# Nanobody edits at the interface with a Vagococcus acetyltransferase

The target was [ribosomal protein bS18]-alanine N-acetyltransferase from Vagococcus.

Target sequence: MAFQQVLKHVYGGESPWSTAILWMELSKKKYGRYIKACLDHQLVGFGGIRIECDDAHITNIAVLPEYQSQGIGTSLLNELKEEAKNLSCHSMSLEVRVSNQQAISVYRSFGFEQVGIKEGYYLSAREDAIEMRLKF

Starting nanobody, numbered sequentially along the chain: QVQLVESGGGLVQAGGSLRLSCAASGSSFSELNIGWYRQAPGKQRDFLAVILTDGVTFYADSVKGRFTISRDNAKNTAYLQMNSLKVEDTAVYYCAAWGNGITSTSYWGQGTQVTVSS

Backbone model:
């Protein structure tokens, strides 16, 4: 499927616009921001950042399985990046399983760079995490 | 490798309530986002609700206010509380799990039948 990224909006108020297949809604959390992404009024993805000094740490980002590999993940990253900039952050960071090469590739293409490794970070199999950061 | 087993389905009268459970085994449950879906005969599988690793929830508009998703990480179980059930809620209900990341492996249960009679 080729979807058009004609319009996206951050929905912190009341003005939803239905000119595109993909739209976004922003929600405030106590120490960060959360966004959901919808296609044809169905949830397809979500992401969240927590502000830690001047870094926006991605606490959760995922695309529902049936919608992966359609550019939705990149769109979510872009919306989180713009919100991090609105909050005066100078970088955005995340952890990713070393075994998840597909996700790592997308993050690198988006502009993230590896900055470290957290040994045994994931409880299942005590898998390492790659720490990645995008500077603004 | 994660295995998911749904339970709690059955026959219920319109207006009634039902609680579904999704028990997980294998990988660490606390690292998974858990979703509930349903599929009625002849229809596509519909998203209903998701609970994220940090407890944040999202709902489809069709069930918002009637269904509540929750999780108990100590029991490796997620729940779907369904209230004010309608005949159109009749479907096979599935739980699904996937890790954080813009791509990840997904796991699906085999489903539990919910039938709502008028």

All structures and effects on binding described here were computed, and none was measured experimentally.

## CDR2 and CDR3 against the target's strands and helices

Round 1 combined L52K and I102Y. In CDR2, Leu52 lay against target Tyr34, Phe46 and Asn60, while CDR3 Ile102 sat among target Ile61, Gly73, Val106 and Tyr107. The pair was predicted to be severely damaging. Lys52 left Tyr34, and Tyr102 gave up Ile61 and Tyr107, although both formed new hydrogen bonds. A charge beside aromatic rings, an oversized ring in a hydrophobic pocket, or both may have been responsible.

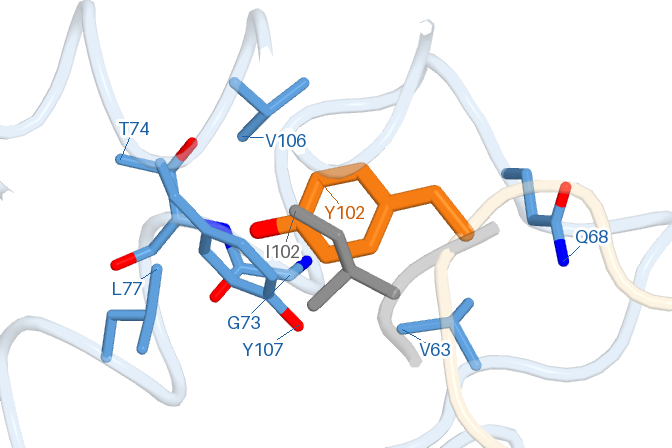
I102Y near target Gly73, Thr74, Val106 and Tyr107, with the old side chain in gray, the new one in orange and target residues in blue. Here and below, any dashes link polar atoms that lie close in one sampled model; the text counts only contacts that most of the models share.

Round 2 made F58V in CDR2, where the phenylalanine spanned target Tyr34, Lys36, Leu43 and Phe46. The edit was predicted to be tolerated, with no gain, and was not kept. Valine reached only Tyr34 and Leu43, suggesting that the ring was dispensable.

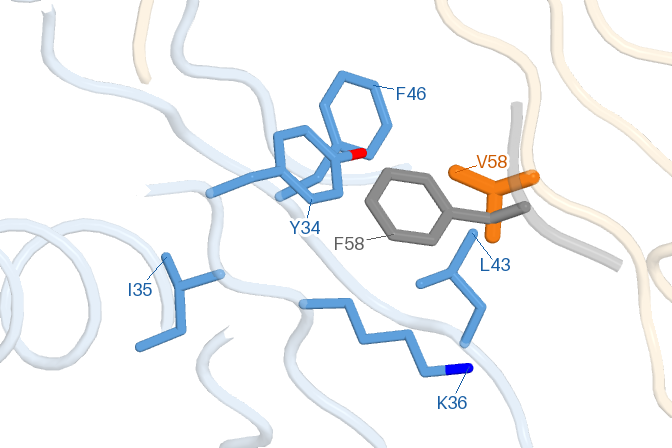
F58V with target Tyr34, Lys36, Leu43 and Phe46.

Round 3 introduced V56L at a CDR2 residue that touched only target Tyr34. This was predicted to be advantageous and became the working design. Leucine had the same single partner, and its longer side chain may have covered the ring better.

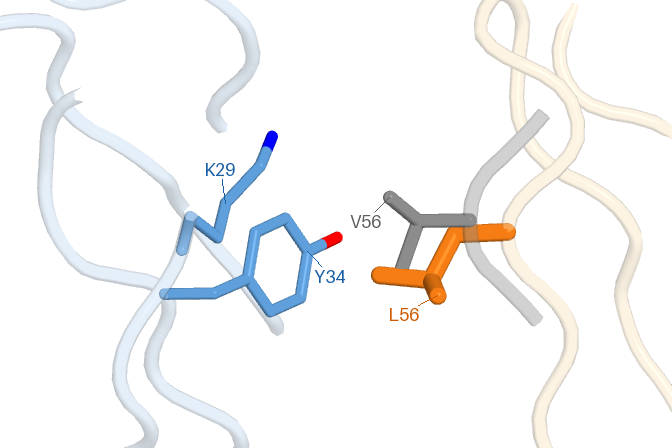
V56L beside target Lys29 and Tyr34.

## CDR1 and the CDR3 loop

Round 4 paired N33G with N100S. CDR1 Asn33 rested on target Phe46, and the binder's Asn100, in CDR3, hydrogen-bonded to target Asn60. The prediction was strongly damaging. Gly33 had no stable partner, Ser100 only grazed the target, and framework Tyr37 and Phe47 lost hold of target Glu66 and Leu64. Shortening both side chains probably removed support, though their shares could not be separated.

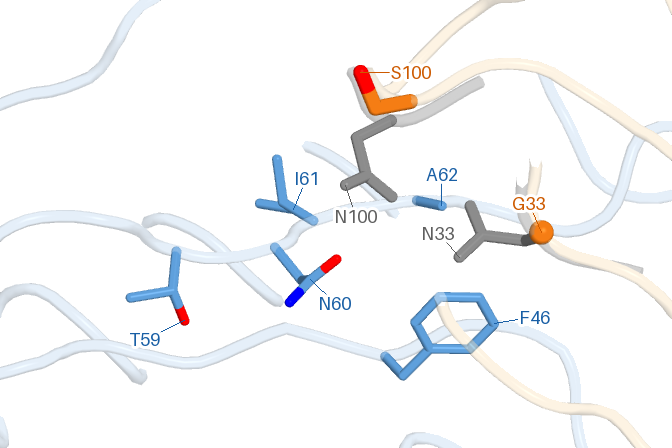
N33G and N100S near target Phe46, Asn60 and Ile61.

In round 5, F58T accompanied T103H. Phe58 contacted target Tyr34, Lys36 and Leu43, while CDR3 Thr103 touched target Gln102 and made a backbone hydrogen bond to target Asn100. Together the edits were predicted to be damaging. Thr58 hydrogen-bonded to Tyr34 and His103 to target Ser69, but the packing at position 58 disappeared, as did the same framework contacts. The new polar bonds apparently did not compensate.

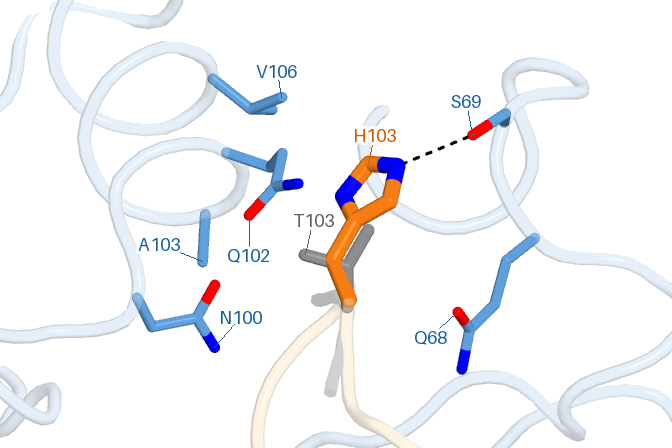
T103H with target Ser69, Asn100 and Gln102.

Round 6 tested G101V with T103Y. CDR3 Gly101 formed a backbone-to-backbone hydrogen bond with target Ile61, and Thr103 still lay against target Gln102. The combination was predicted to be tolerated and was not carried forward. Val101 kept the bond and reached target Tyr107, while Tyr103 added target Gln68, Ser69 and Val106. The broader contact brought no evident benefit.

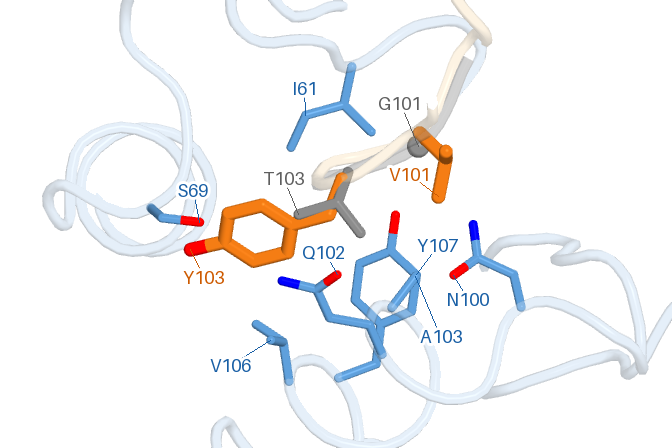
G101V and T103Y among target Ile61, Ser69, Gln102, Val106 and Tyr107.

Round 7 trimmed a methyl group with I102V, in the pocket formed by target Ile61, Gly73, Val106 and Tyr107. The edit was predicted to be advantageous and joined V56L in the working design. Valine retained those partners and the backbone hydrogen bond to Tyr107, and added target Leu77 and Ala103. Binder Asp54 also gained a hydrogen bond to target Asn60. The smaller side chain probably seated more fully, consistent with tyrosine's loss of pocket contacts in round 1.

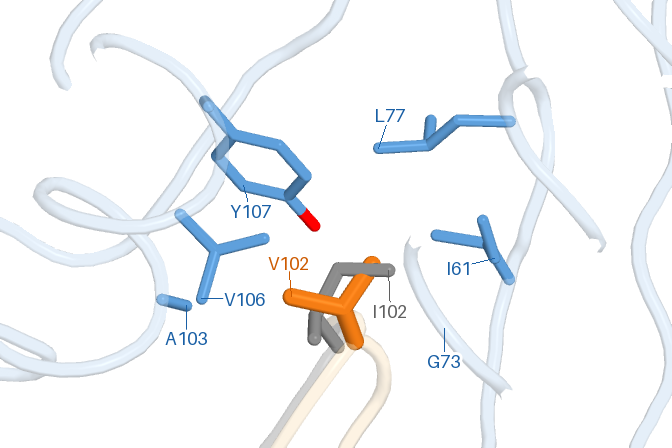
I102V surrounded by target Ile61, Gly73, Leu77, Ala103, Val106 and Tyr107.

Round 8 applied G99L to a CDR3 glycine that only brushed target Ala62. It was predicted to be highly damaging. Leucine reached target Arg97, and the bond from binder Asp54 to target Asn60 was lost. These modest changes did not explain so large an effect; the loop may have needed glycine's small size or backbone freedom.

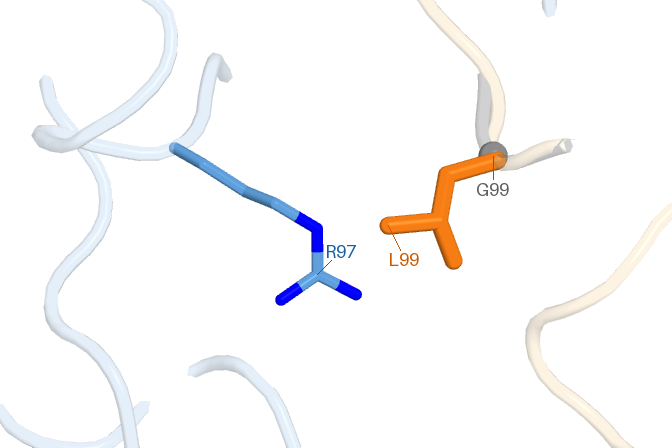
G99L next to target Arg97.

Round 9 made G101W at the glycine bonded to the backbone of target Ile61. The predicted effect was damaging. Tryptophan preserved that bond and engaged target Glu95, Val96, Arg97, Tyr107 and Tyr122. However, CDR1 Ser28 and Glu31 lost packing against target Ser124 and Leu123, and binder Asp54 again lost its bond. The large ring may have displaced neighboring parts of the interface.

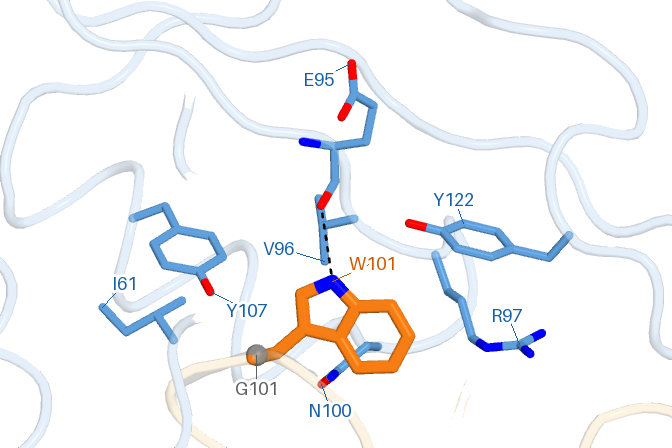
G101W with target Ile61, Glu95, Val96, Arg97, Tyr107 and Tyr122.

Round 10 examined N33H, at the CDR1 residue resting on target Phe46. Histidine was predicted to be tolerated, and the working design stayed unchanged. It also lay against Phe46, so either polar side chain seemed able to cover this ring.

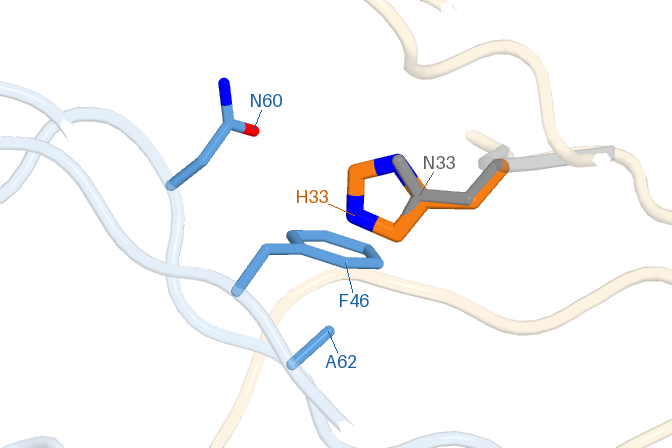
N33H near target Phe46, Asn60 and Ala62.

In round 11, G101L again replaced the glycine paired with target Ile61. This edit was predicted to be severely damaging. Leucine kept the backbone bond and met target Val96, Asn100, Ala103 and Tyr107. The same CDR1 packing was lost as with tryptophan, and binder Val102 left target Ala103. Crowding was plausible, but size alone could not explain why leucine fared worse than tryptophan.

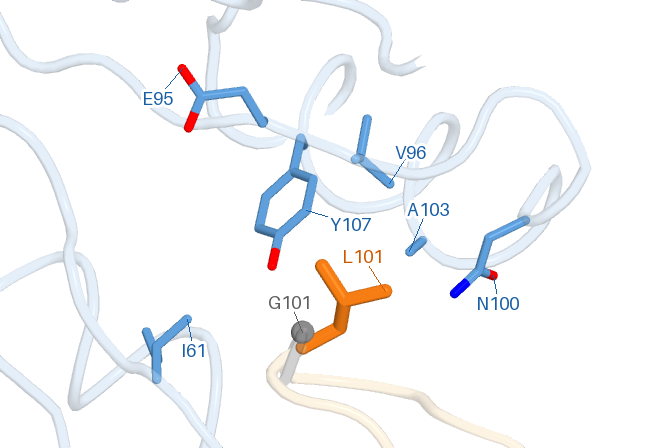
G101L among target Ile61, Val96, Asn100, Ala103 and Tyr107.

Round 12 introduced S104L in CDR3, where the serine's backbone hydrogen-bonded to target Gln68. Here the prediction was strongly damaging. Leucine lost the bond and made only glancing contacts, while binder Val102 lost target Leu77. A bulky hydrophobic group at this polar edge probably shifted the loop in its pocket.

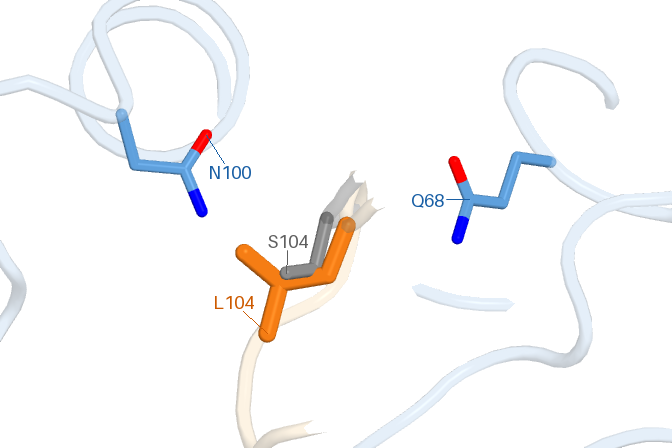
S104L beside target Gln68 and Asn100.

## The Arg97 region and the Phe46 face

Round 13 combined E31V and L52V. CDR1 Glu31 formed a salt bridge with target Arg97 and contacted target Tyr122, Leu123 and Ser124, while Leu52 lay on target Tyr34 and Phe46. The pair was predicted to be tolerated and was not adopted. Val31 retained only Tyr122, Val52 touched Phe46 and target Asn60, and binder Val50 gained Phe46. Either the salt bridge contributed little or gains elsewhere offset its loss.

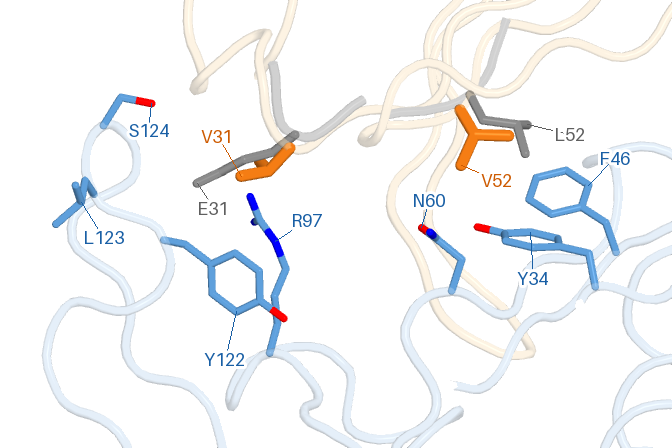
E31V and L52V with target Phe46, Asn60, Arg97 and Tyr122.

Round 14 placed a charge at the glycine bonded to target Ile61, through G101E. It was predicted to be tolerated, without improving on the working design. Glutamate kept the backbone bond and hydrogen-bonded to target Asn100 and the backbone of target Arg97. Like valine in round 6, and unlike leucine or tryptophan, it left the CDR1 packing intact, which may explain the tolerance.

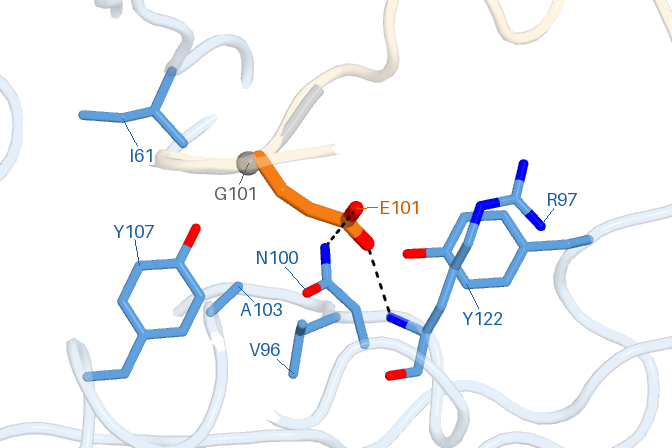
G101E near target Ile61, Val96, Arg97, Asn100 and Ala103.

Round 15 paired L52V with F58L. Leu52 touched target Tyr34 and Phe46, and Phe58 touched target Lys36 and Leu43. The edits were predicted to be advantageous, and both entered the working design. Val52 contacted Phe46 and target Asn60, Leu58 contacted Leu43 and Phe46, and binder Val50 again reached Phe46. Smaller aliphatic side chains may have let CDR2 close around that ring, although neither edit was tested alone.

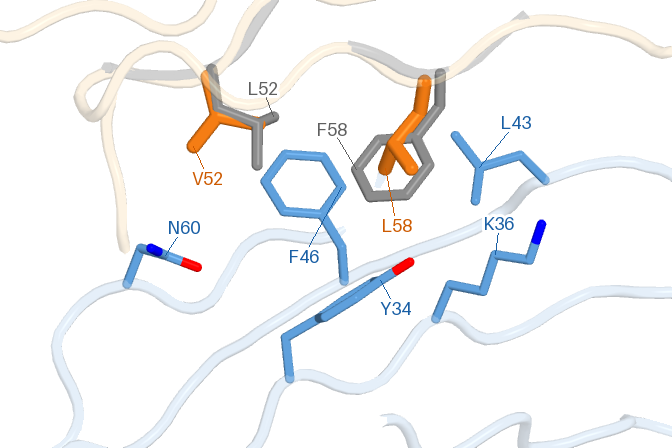
L52V and F58L against target Tyr34, Leu43, Phe46 and Asn60.

## The complete interface

The best design carried L52V, V56L, F58L and I102V. It was predicted to bind far better than the starting nanobody, and its interface was modelled with confidence.

Final sequence: QVQLVESGGGLVQAGGSLRLSCAASGSSFSELNIGWYRQAPGKQRDFLAVIVTDGLTLYADSVKGRFTISRDNAKNTAYLQMNSLKVEDTAVYYCAAWGNGVTSTSYWGQGTQVTVSS

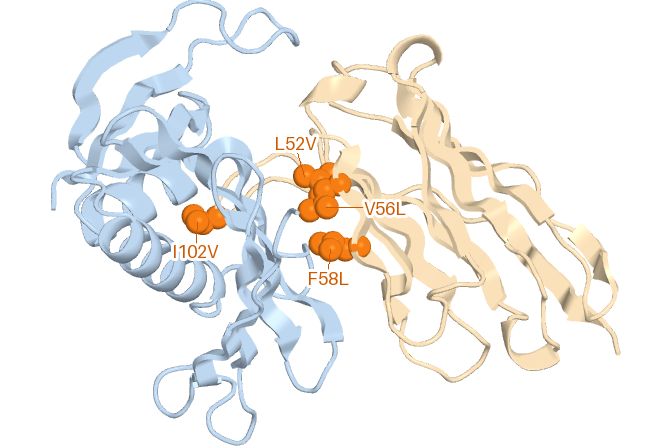
The final complex, with the target in pale blue, the binder in pale orange and side chains that differ from the start as orange spheres.

The predictions favored close hydrophobic fit in two places. In CDR3, a compact valine at 102 suited the pocket of target Ile61, Gly73, Leu77, Ala103, Val106 and Tyr107. In CDR2, leucine at 56 suited target Tyr34, while valine at 52 and leucine at 58 together suited the face around target Phe46 and Leu43.

Around these sites, the predictions favored keeping binder Gly99, Gly101 and Ser104, with the backbones of the last two bonded to target Ile61 and Gln68. They also supported asparagine or histidine at 33, asparagine at 100, and retaining the framework contacts with target Leu64 and Glu66. The Glu31 salt bridge to target Arg97 persisted but was not shown to be essential.

The edits to avoid, by these predictions, were leucine at 99, 101 or 104, tryptophan at 101, and the pairs L52K with I102Y, N33G with N100S, and F58T with T103H. Added contacts were a poor guide when they came at the cost of existing ones.